# Side chains at a nanobody interface with a DUF4265 protein

The surface this nanobody covers is made mostly of strands and loops, with aliphatic and aromatic side chains lying among charged ones. It belongs to the target, a DUF4265 domain-containing protein from Cytophagales.

Target sequence: MHKSRQESLSDSYTKVYFHFFNTVLDEDYTESLWAQVVNAEEGKYRLDNIPFFVKSYALADIVYAQLQNEELVVQGLVAESGNSTLQIIFFKEKLIHQVQNKLESMGCDWEGSHLPDYFSVNIPKQLVYKPIERYLQELEKQEVLSYREACLAHGSS

Starting nanobody sequence: EVQLVESGGGLVQPGGSLTLSCAASGFRFKGYNFAWYRQAPGKKRELVAGVIFDGTTSYMDSVKGRFTISRDNAKNSVYLQMNSLRAEDTAVYYCAAGSVFEEEEEDLYWGQGTLVTVSS

Co-folded model of the target and the binder:
Amino acid sequence: MHKSRQESLSDSYTKVYFHFFNTVLDEDYTESLWAQVVNAEEGKYRLDNIPFFVKSYALADIVYAQLQNEELVVQGLVAESGNSTLQIIFFKEKLIHQVQNKLESMGCDWEGSHLPDYFSVNIPKQLVYKPIERYLQELEKQEVLSYREACLAHGSS
Amino acid sequence: EVQLVESGGGLVQPGGSLTLSCAASGFRFKGYNFAWYRQAPGKKRELVAGVIFDGTTSYMDSVKGRFTISRDNAKNSVYLQMNSLRAEDTAVYYCAAGSVFEEEEEDLYWGQGTLVTVSS
């Protein structure tokens, strides 16, 4: 019988917090994501949301977080999932559902928020990014949307 | 071409009011965050107020309760309502804009500035 707490099933999920600076507001901005507890004693958590504002992280990344003022604050990346994150703002609201449906048909996941024109997209690691990129670049050229490659693991050599 | 054109500056007495306007063109206004900065002679430029794409605003402490920033997406314009003006508010006021995805001050676009003079 084993004594490793790393094998515990207690409390599978918690919130982790990202702090970053918003230049226009001149204030710290905070985003919280749900994460699966990988090893609480080592401070390791697997992200279970698609990042909405923070850069350089993707769904299922393992992060290191430390408790600070009652919040588990992310300090850095432990292991890449290989997924990528896009962040999208729409200018033509009537096309949002069509674009979301198209991205789903290509194998992407997406999450929205209280901001109807803004959502995040997960590109699973097994997908080829170039067709998705071409689709979005054409929409950006047509001023339908603007997007950011917040975390681009695809195409890394 | 990106353009930010400020207007509404002028001479005003202490305790008076002015409305600054910033007309923006050359980009999709909805996808940008906006700020007003000011610079008095011999002083460093300082952020006065900001508004991001979701409508969230912020203000430097010395102007809270006196200044109000707003944006009008239909008119591609940003405003700074300045009330209860003081001599210390005398400065050139600049409109600045950054894409919602650009987070560095060096990436902001700037207007030409409009002078506000508060004197008795």

The binder is a 120-residue VHH, numbered sequentially along its chain rather than by an antibody scheme. All structures and binding effects here are computed estimates that experiments would have to confirm.

In the starting model, the binder's CDR1 loop meets target V24, F91, E93 and D117. CDR2 covers target V24 and L25, along with a hydrophobic patch formed by F53, I89, L115 and Y118. CDR3 reaches the target strands around I89 and Y147 and forms salt bridges with K55 and R148. Both chains happen to have an F53.

Each trial mutates the binder and compares the variant with the working design, meaning the best design so far.

## 1. G50Y and E105S

Is the variant with G50Y and E105S predicted to lose or gain affinity relative to the working design?

It is predicted to lose a great deal, and both mutations are dropped. G50 in CDR2 only grazes target V24 and L25, as E105 in CDR3 grazes T23. The variant cannot be placed reliably on the target. A tyrosine ring may not fit where glycine lies so near the target loop, but the paired change leaves the cause open.

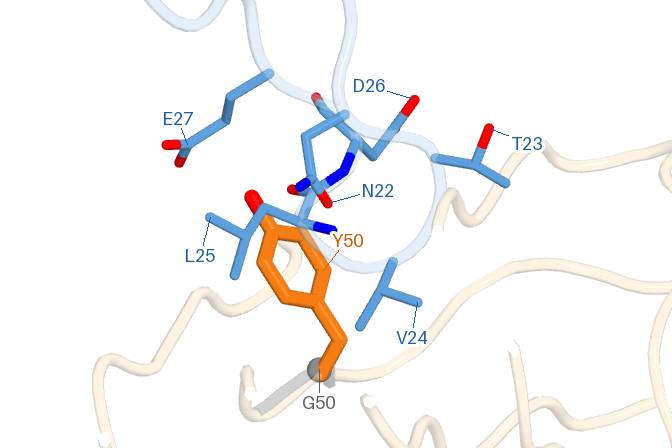
G50Y is laid onto the earlier design's pose, with the old side chain gray, the new one orange and target N22 through E27 blue. These views use one predicted model apiece and draw its polar contacts as dashes; only those that persist from model to model count as bonds in the text.

## 2. F53Y

Is the F53Y variant expected to outperform the working design at binding?

No, it is expected to underperform, so phenylalanine stays. Binder F53, in CDR2, rests against target F53, I89, L115 and Y118. Tyrosine adds a hydroxyl, which is costly to bury without a hydrogen-bond partner. That may be the difficulty on this hydrophobic patch, though there is no dependable model of the variant complex to check.

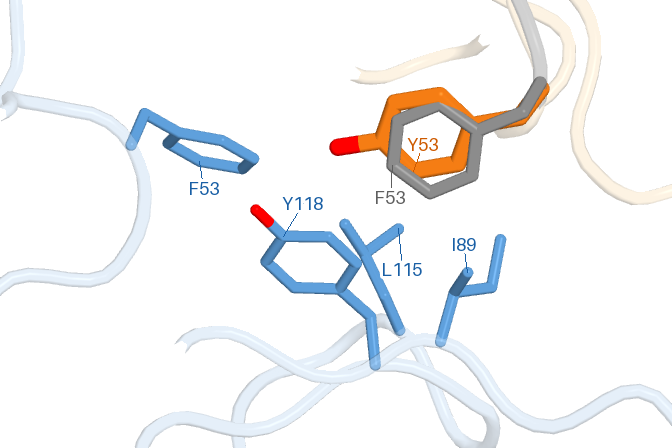
Binder F53Y is shown with target F53, I89, L115 and Y118.

## 3. E105P

Is E105P likely to hurt the interaction with the target?

No, predicted binding stays about the same, and the working design keeps E105. Proline settles against target T23, which the glutamate only brushes. Elsewhere, binder L47 gains contact with target L25, binder I52 loses V24, and binder S58 trades its hydrogen bond to the L25 backbone for one to E27. These gains and losses may offset one another.

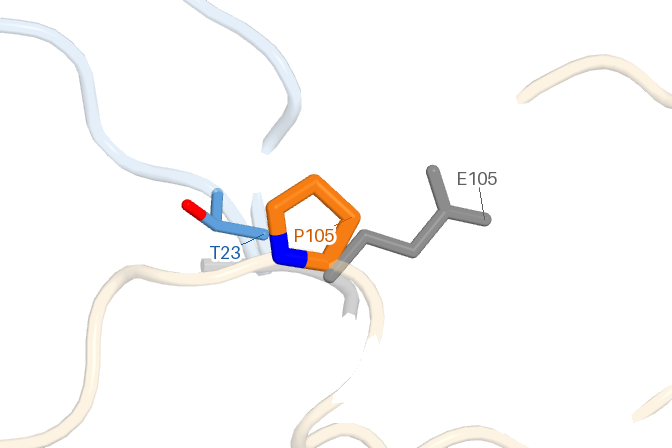
E105P is shown beside target T23.

## 4. F101I

Does F101I cost anything in predicted binding?

Yes, computed binding weakens, and F101 is retained. This CDR3 ring lies across target Q87, I88, I89, Y118, S146, Y147 and R148, all in strands. Isoleucine is also hydrophobic, but its shorter, branched shape probably cannot cover the same area. How the variant sits on the target is uncertain.

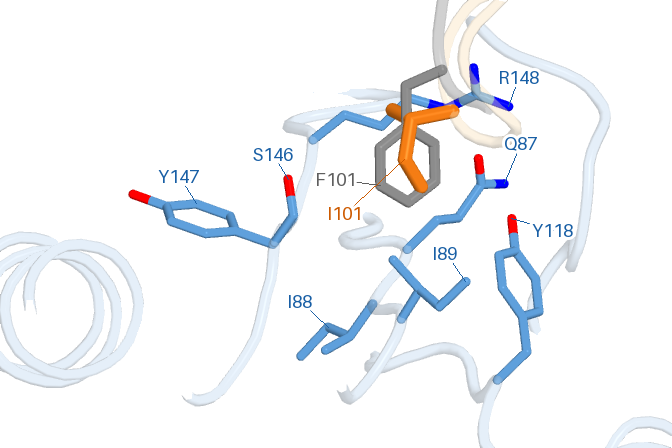
F101I is shown among target Q87 to I89, Y118 and S146 to R148.

## 5. F101E

Does the F101E variant lose or gain modelled affinity relative to the working design?

It loses heavily in the prediction and is set aside. No trustworthy bound arrangement emerges. Target R148 might seem a partner for glutamate, but the site also includes I88, I89 and Y147. Removing the ring and putting a charge among those nonpolar groups probably costs more than any salt bridge could repay.

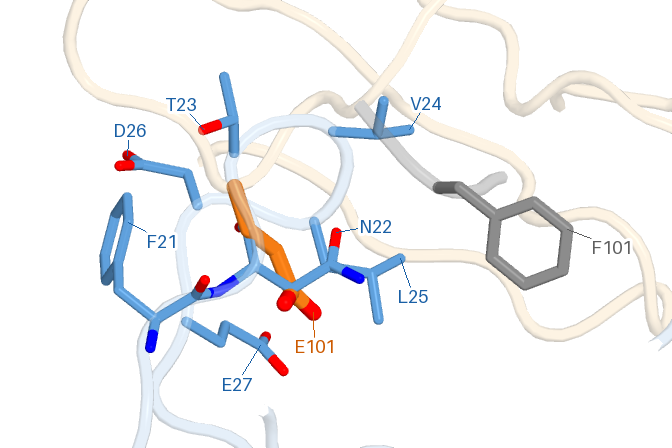
F101E is laid onto the earlier design's pose, with target F21 through E27 drawn.

## 6. I52A

Does the I52A variant outperform the working design in computed binding?

No, the two are predicted to perform alike, and I52 remains. This CDR2 isoleucine leans on target V24 and L25, whereas alanine scarcely reaches L25. Binder S58 also loses its packing against L25, but binder A35 and L47 pick up V24 and L25, respectively. Neighbors therefore seem able to compensate for a smaller side chain.

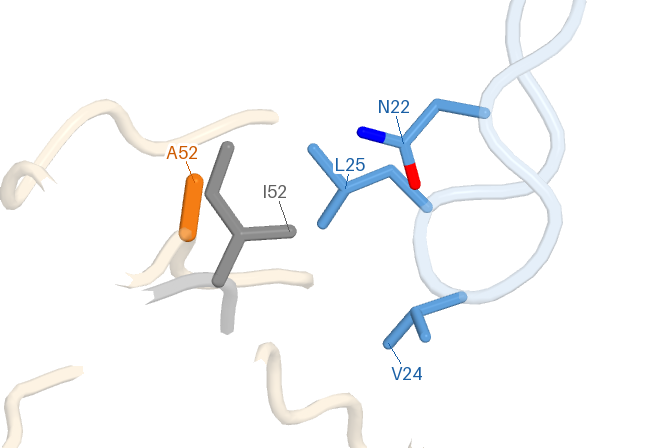
I52A is shown with target N22, V24 and L25.

## 7. F53I and V100F

Are F53I and V100F together likely to hurt the interaction?

Yes, they are predicted to hurt it, and neither is kept. The pair removes the binder ring that meets target F53, I89, L115 and Y118, and adds a ring in CDR3 where V100 lightly touches I89. Lost packing and new crowding are both plausible. With no reliable placement of the variant, this trial alone cannot distinguish them.

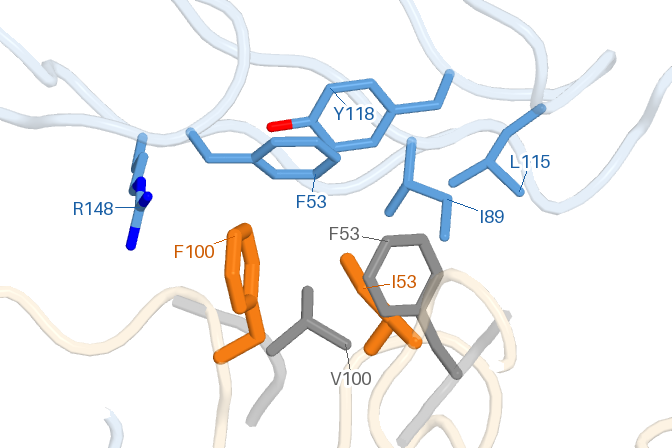
Binder F53I and V100F are shown with target F53, I89, L115, Y118 and R148.

## 8. R28N

Does R28N cost anything in binding to the target?

No, it gains predicted binding, and N28 enters the working design. Both arginine and asparagine at this CDR1 position lie against target F91, so the contacts do not explain the gain. One possibility is that a short, neutral side chain gives up less freedom of movement than a long, flexible one in making that contact.

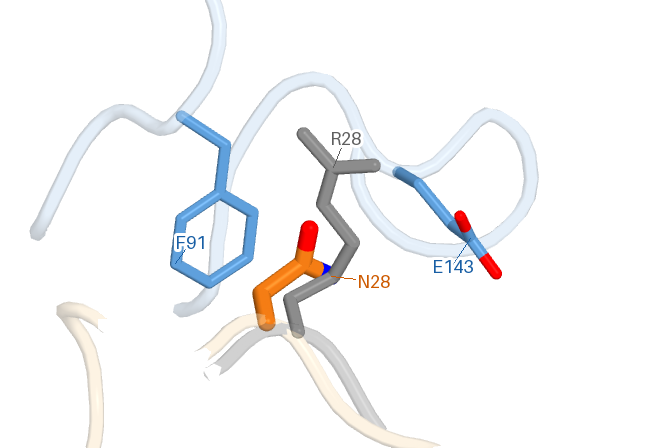
R28N is shown with target F91 and E143.

## 9. G98L

Is the G98L variant expected to lose or gain affinity relative to the working design?

It shows a large predicted gain, and L98 is carried forward with N28. Glycine at this CDR3 position makes no lasting contact with the target, while leucine reaches V24. The likely benefit is that leucine fills unused space and shields a hydrophobic target side chain from water.

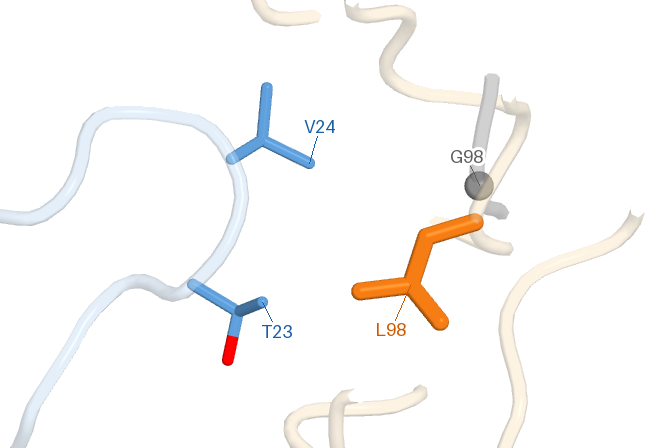
G98L is shown with target T23 and V24.

## 10. S58Y

Is the S58Y variant predicted to outperform the working design at binding?

No, it underperforms in the model, so S58 stays. This CDR2 serine sits against target L25 and hydrogen-bonds to its backbone. Tyrosine touches L25 and D26 but lacks that bond. Its hydroxyl lies much farther from the binder's main chain, and the added surface apparently does not replace a well-placed polar contact.

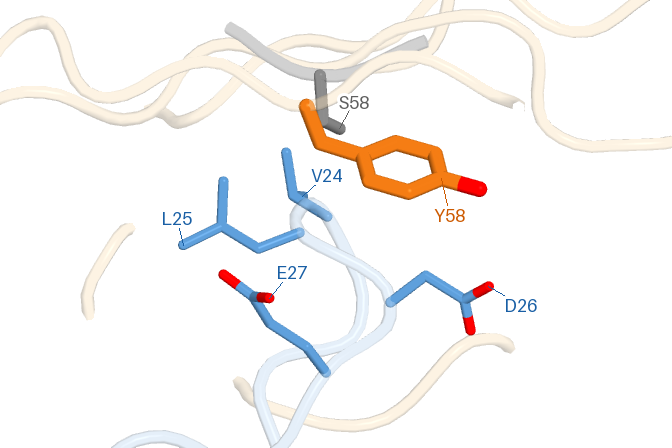
S58Y is shown with target V24, L25, D26 and E27.

## 11. I52Y

Is I52Y likely to harm the interaction with the target?

Yes, the predicted harm is large, and the mutation is rejected. Tyrosine keeps contact with target L25 and adds packing and a hydrogen bond to E27, but gives up V24.

Its neighbors change too. Binder N33 shifts from target V24 to L25, binder T56 loses L25, and binder S58 loses its bond to the L25 backbone. Although binder Y37 gains a bond to the V24 backbone and binder L47 reaches L25, the bulky ring seems to force a poorer fit around this loop.

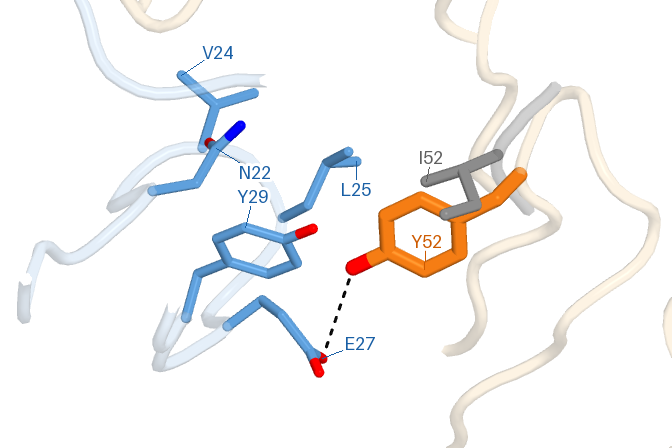
I52Y is shown with target N22, V24, L25, E27 and Y29.

## 12. I52T and F53M

Do I52T and F53M together cost anything in binding?

Yes, predicted binding falls, and the working design is unchanged. Threonine holds target L25 but not V24, while methionine holds I89, L115 and Y118 but not target F53. Binder F101 also loses I88, although binder A35 gains V24 and binder L98 gains T23. Thinner hydrophobic packing by CDR2 could explain the loss, but neither mutation can be singled out.

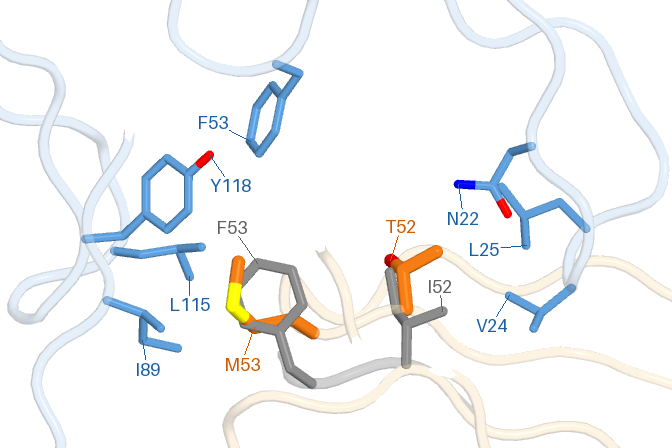
Binder I52T and F53M are shown with target N22, V24, L25, F53, I89, L115 and Y118.

## 13. N28T

Does the N28T variant lose or gain computed affinity relative to the working design?

It does neither appreciably in the prediction, so N28 stays. Threonine meets target F91 as asparagine does. This suggests that the earlier gain at this position comes from replacing arginine with something small and neutral, rather than from asparagine's amide in particular.

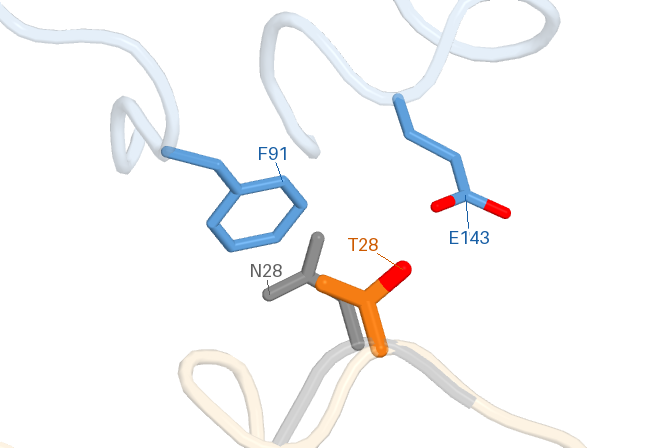
N28T is shown with target F91 and E143.

## 14. G31M

Should the G31M variant be expected to outperform the working design at binding?

No, it is predicted to underperform by a wide margin, and G31 is kept. This CDR1 glycine skims target I89 and F91, yet methionine finds no stable contact. Binder F53 loses I89, while binder L98 gains T23. The loop may need glycine's small size or backbone flexibility, though the contacts alone do not account for so large a loss.

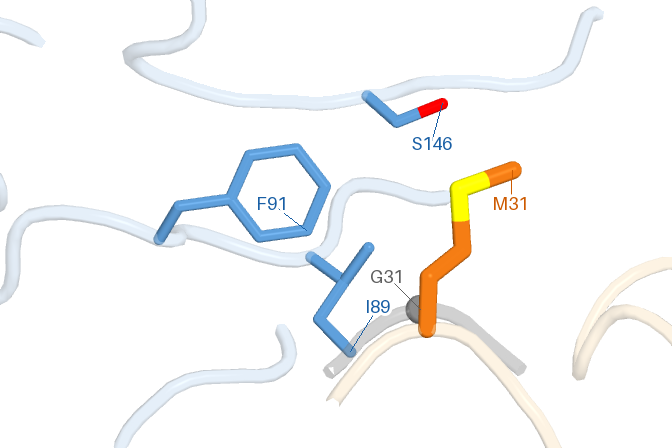
G31M is shown with target I89, F91 and S146.

## 15. F53L

Is F53L likely to weaken the interaction with the target?

No, modelled binding is about the same, and the working design retains phenylalanine. Leucine stays against target I89 and L115 while losing target F53 and Y118. An aromatic ring thus appears dispensable here if a suitable nonpolar side chain covers part of the patch.

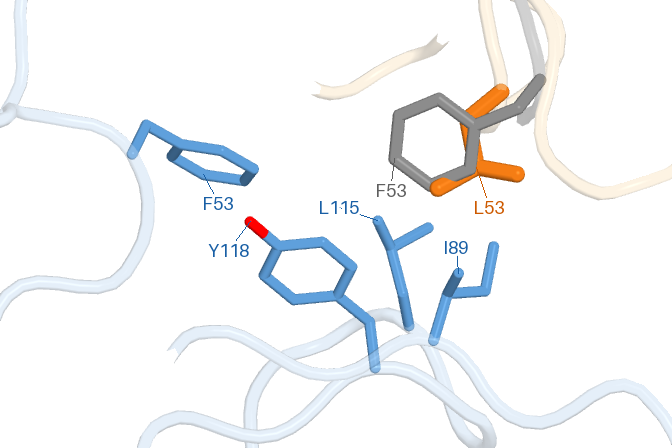
Binder F53L is shown with target F53, I89, L115 and Y118.

## 16. F53I

Does F53I on its own cost anything in binding?

No, predicted binding holds, though without a gain the mutation is not adopted. Isoleucine keeps target L115 and Y118 and lets go of target F53 and I89. Binder L98 and E103 add packing against T23 and K55, respectively. This tolerance points to V100F as the likelier problem in trial 7, with the caution that the working design has changed since then.

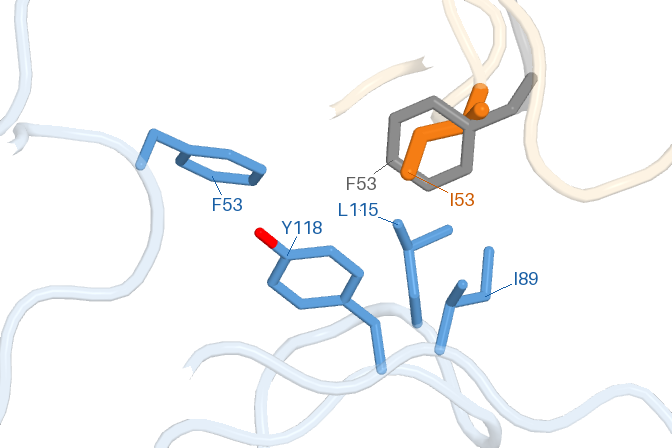
Binder F53I is shown with target F53, I89, L115 and Y118.

## 17. F101L

Is the F101L variant predicted to lose or gain affinity relative to the working design?

It is predicted to lose affinity, so F101 stays. Leucine preserves contact with target I89, S146, Y147 and R148, as well as the hydrogen bond that this position's backbone makes to R148 in the working design. It no longer reaches Q87, I88 or Y118, and new packing of binder E103 against K55 apparently does not compensate. As with F101I, the breadth of the ring seems to matter.

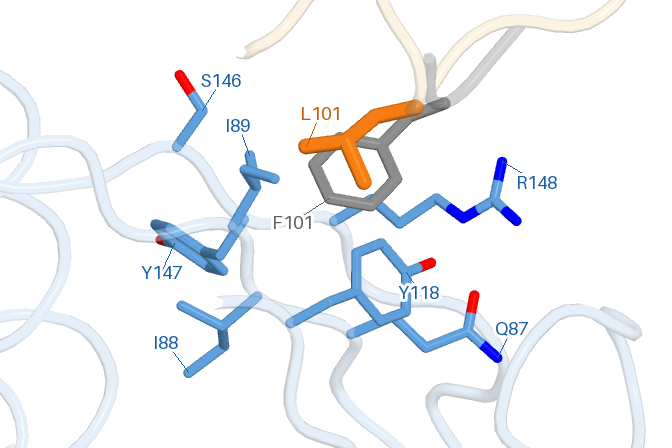
F101L is shown among target Q87 to I89, Y118 and S146 to R148.

## 18. V100I and L108M

Does the variant with V100I and L108M outperform the working design at binding?

Yes, it is predicted to outperform it, and both CDR3 mutations are kept. In the working design V100 rests on target I89, and the slightly larger isoleucine also reaches Y118. L108 has no persistent target contact, while methionine just brushes T23 and V24. The extra packing at position 100 is a plausible explanation, but neither mutation is tested alone.

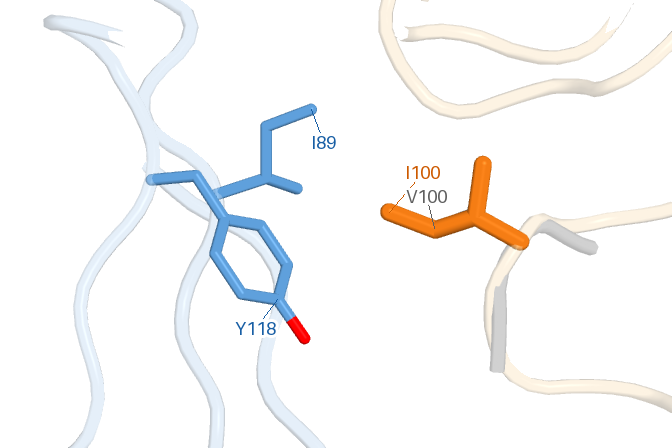
V100I is shown with target I89 and Y118.

## The resulting design

The best design of the series carries R28N, G98L, V100I and L108M. Its predicted binding is far better than that of the start, and its interface is modelled with confidence.

Final nanobody sequence: EVQLVESGGGLVQPGGSLTLSCAASGFNFKGYNFAWYRQAPGKKRELVAGVIFDGTTSYMDSVKGRFTISRDNAKNSVYLQMNSLRAEDTAVYYCAALSIFEEEEEDMYWGQGTLVTVSS

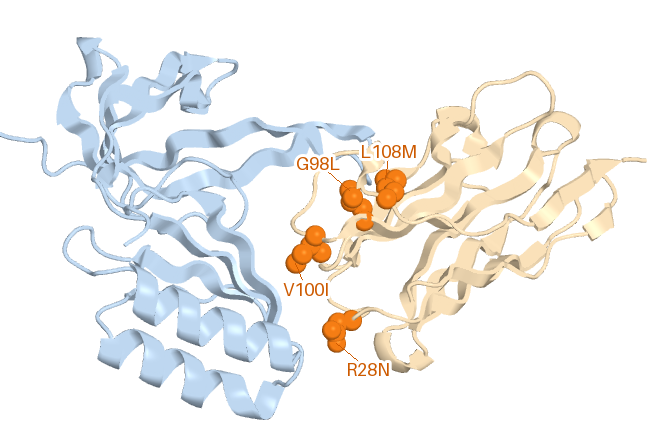
The whole final complex is shown with the target pale blue, the binder pale orange and the side chains that differ from the start as orange spheres.

## What this target wants from a binder

The predictions favor hydrophobic side chains sized to each part of the surface. On the target strands around I89 and Y147, binder position 101 does best with phenylalanine among the residues tried. Position 53 accepts phenylalanine, leucine or isoleucine against the patch around target L115. Isoleucine at 100, beside target I89 and Y118, is favored in combination with methionine at 108.

At the target's V24 and L25 loop, the models favor leucine at binder position 98, isoleucine or alanine at 52, and serine at 58 for its hydrogen bond to the target backbone. Beside target F91, position 28 prefers a small, neutral residue to arginine. Salt bridges from binder K30 to target E93 and D117, and from binder E103 to target K55 and R148, appear in both the starting and final models, although no trial tests their worth.

The predictions argue against glutamate or a smaller aliphatic residue at binder position 101, tyrosine at 52, 53 or 58, and methionine in place of G31. Aromatic rings at 50 and 100 are also suspect, though that evidence comes only from paired mutations. Added bulk is favored where it reaches nonpolar target surface without displacing the contacts around it.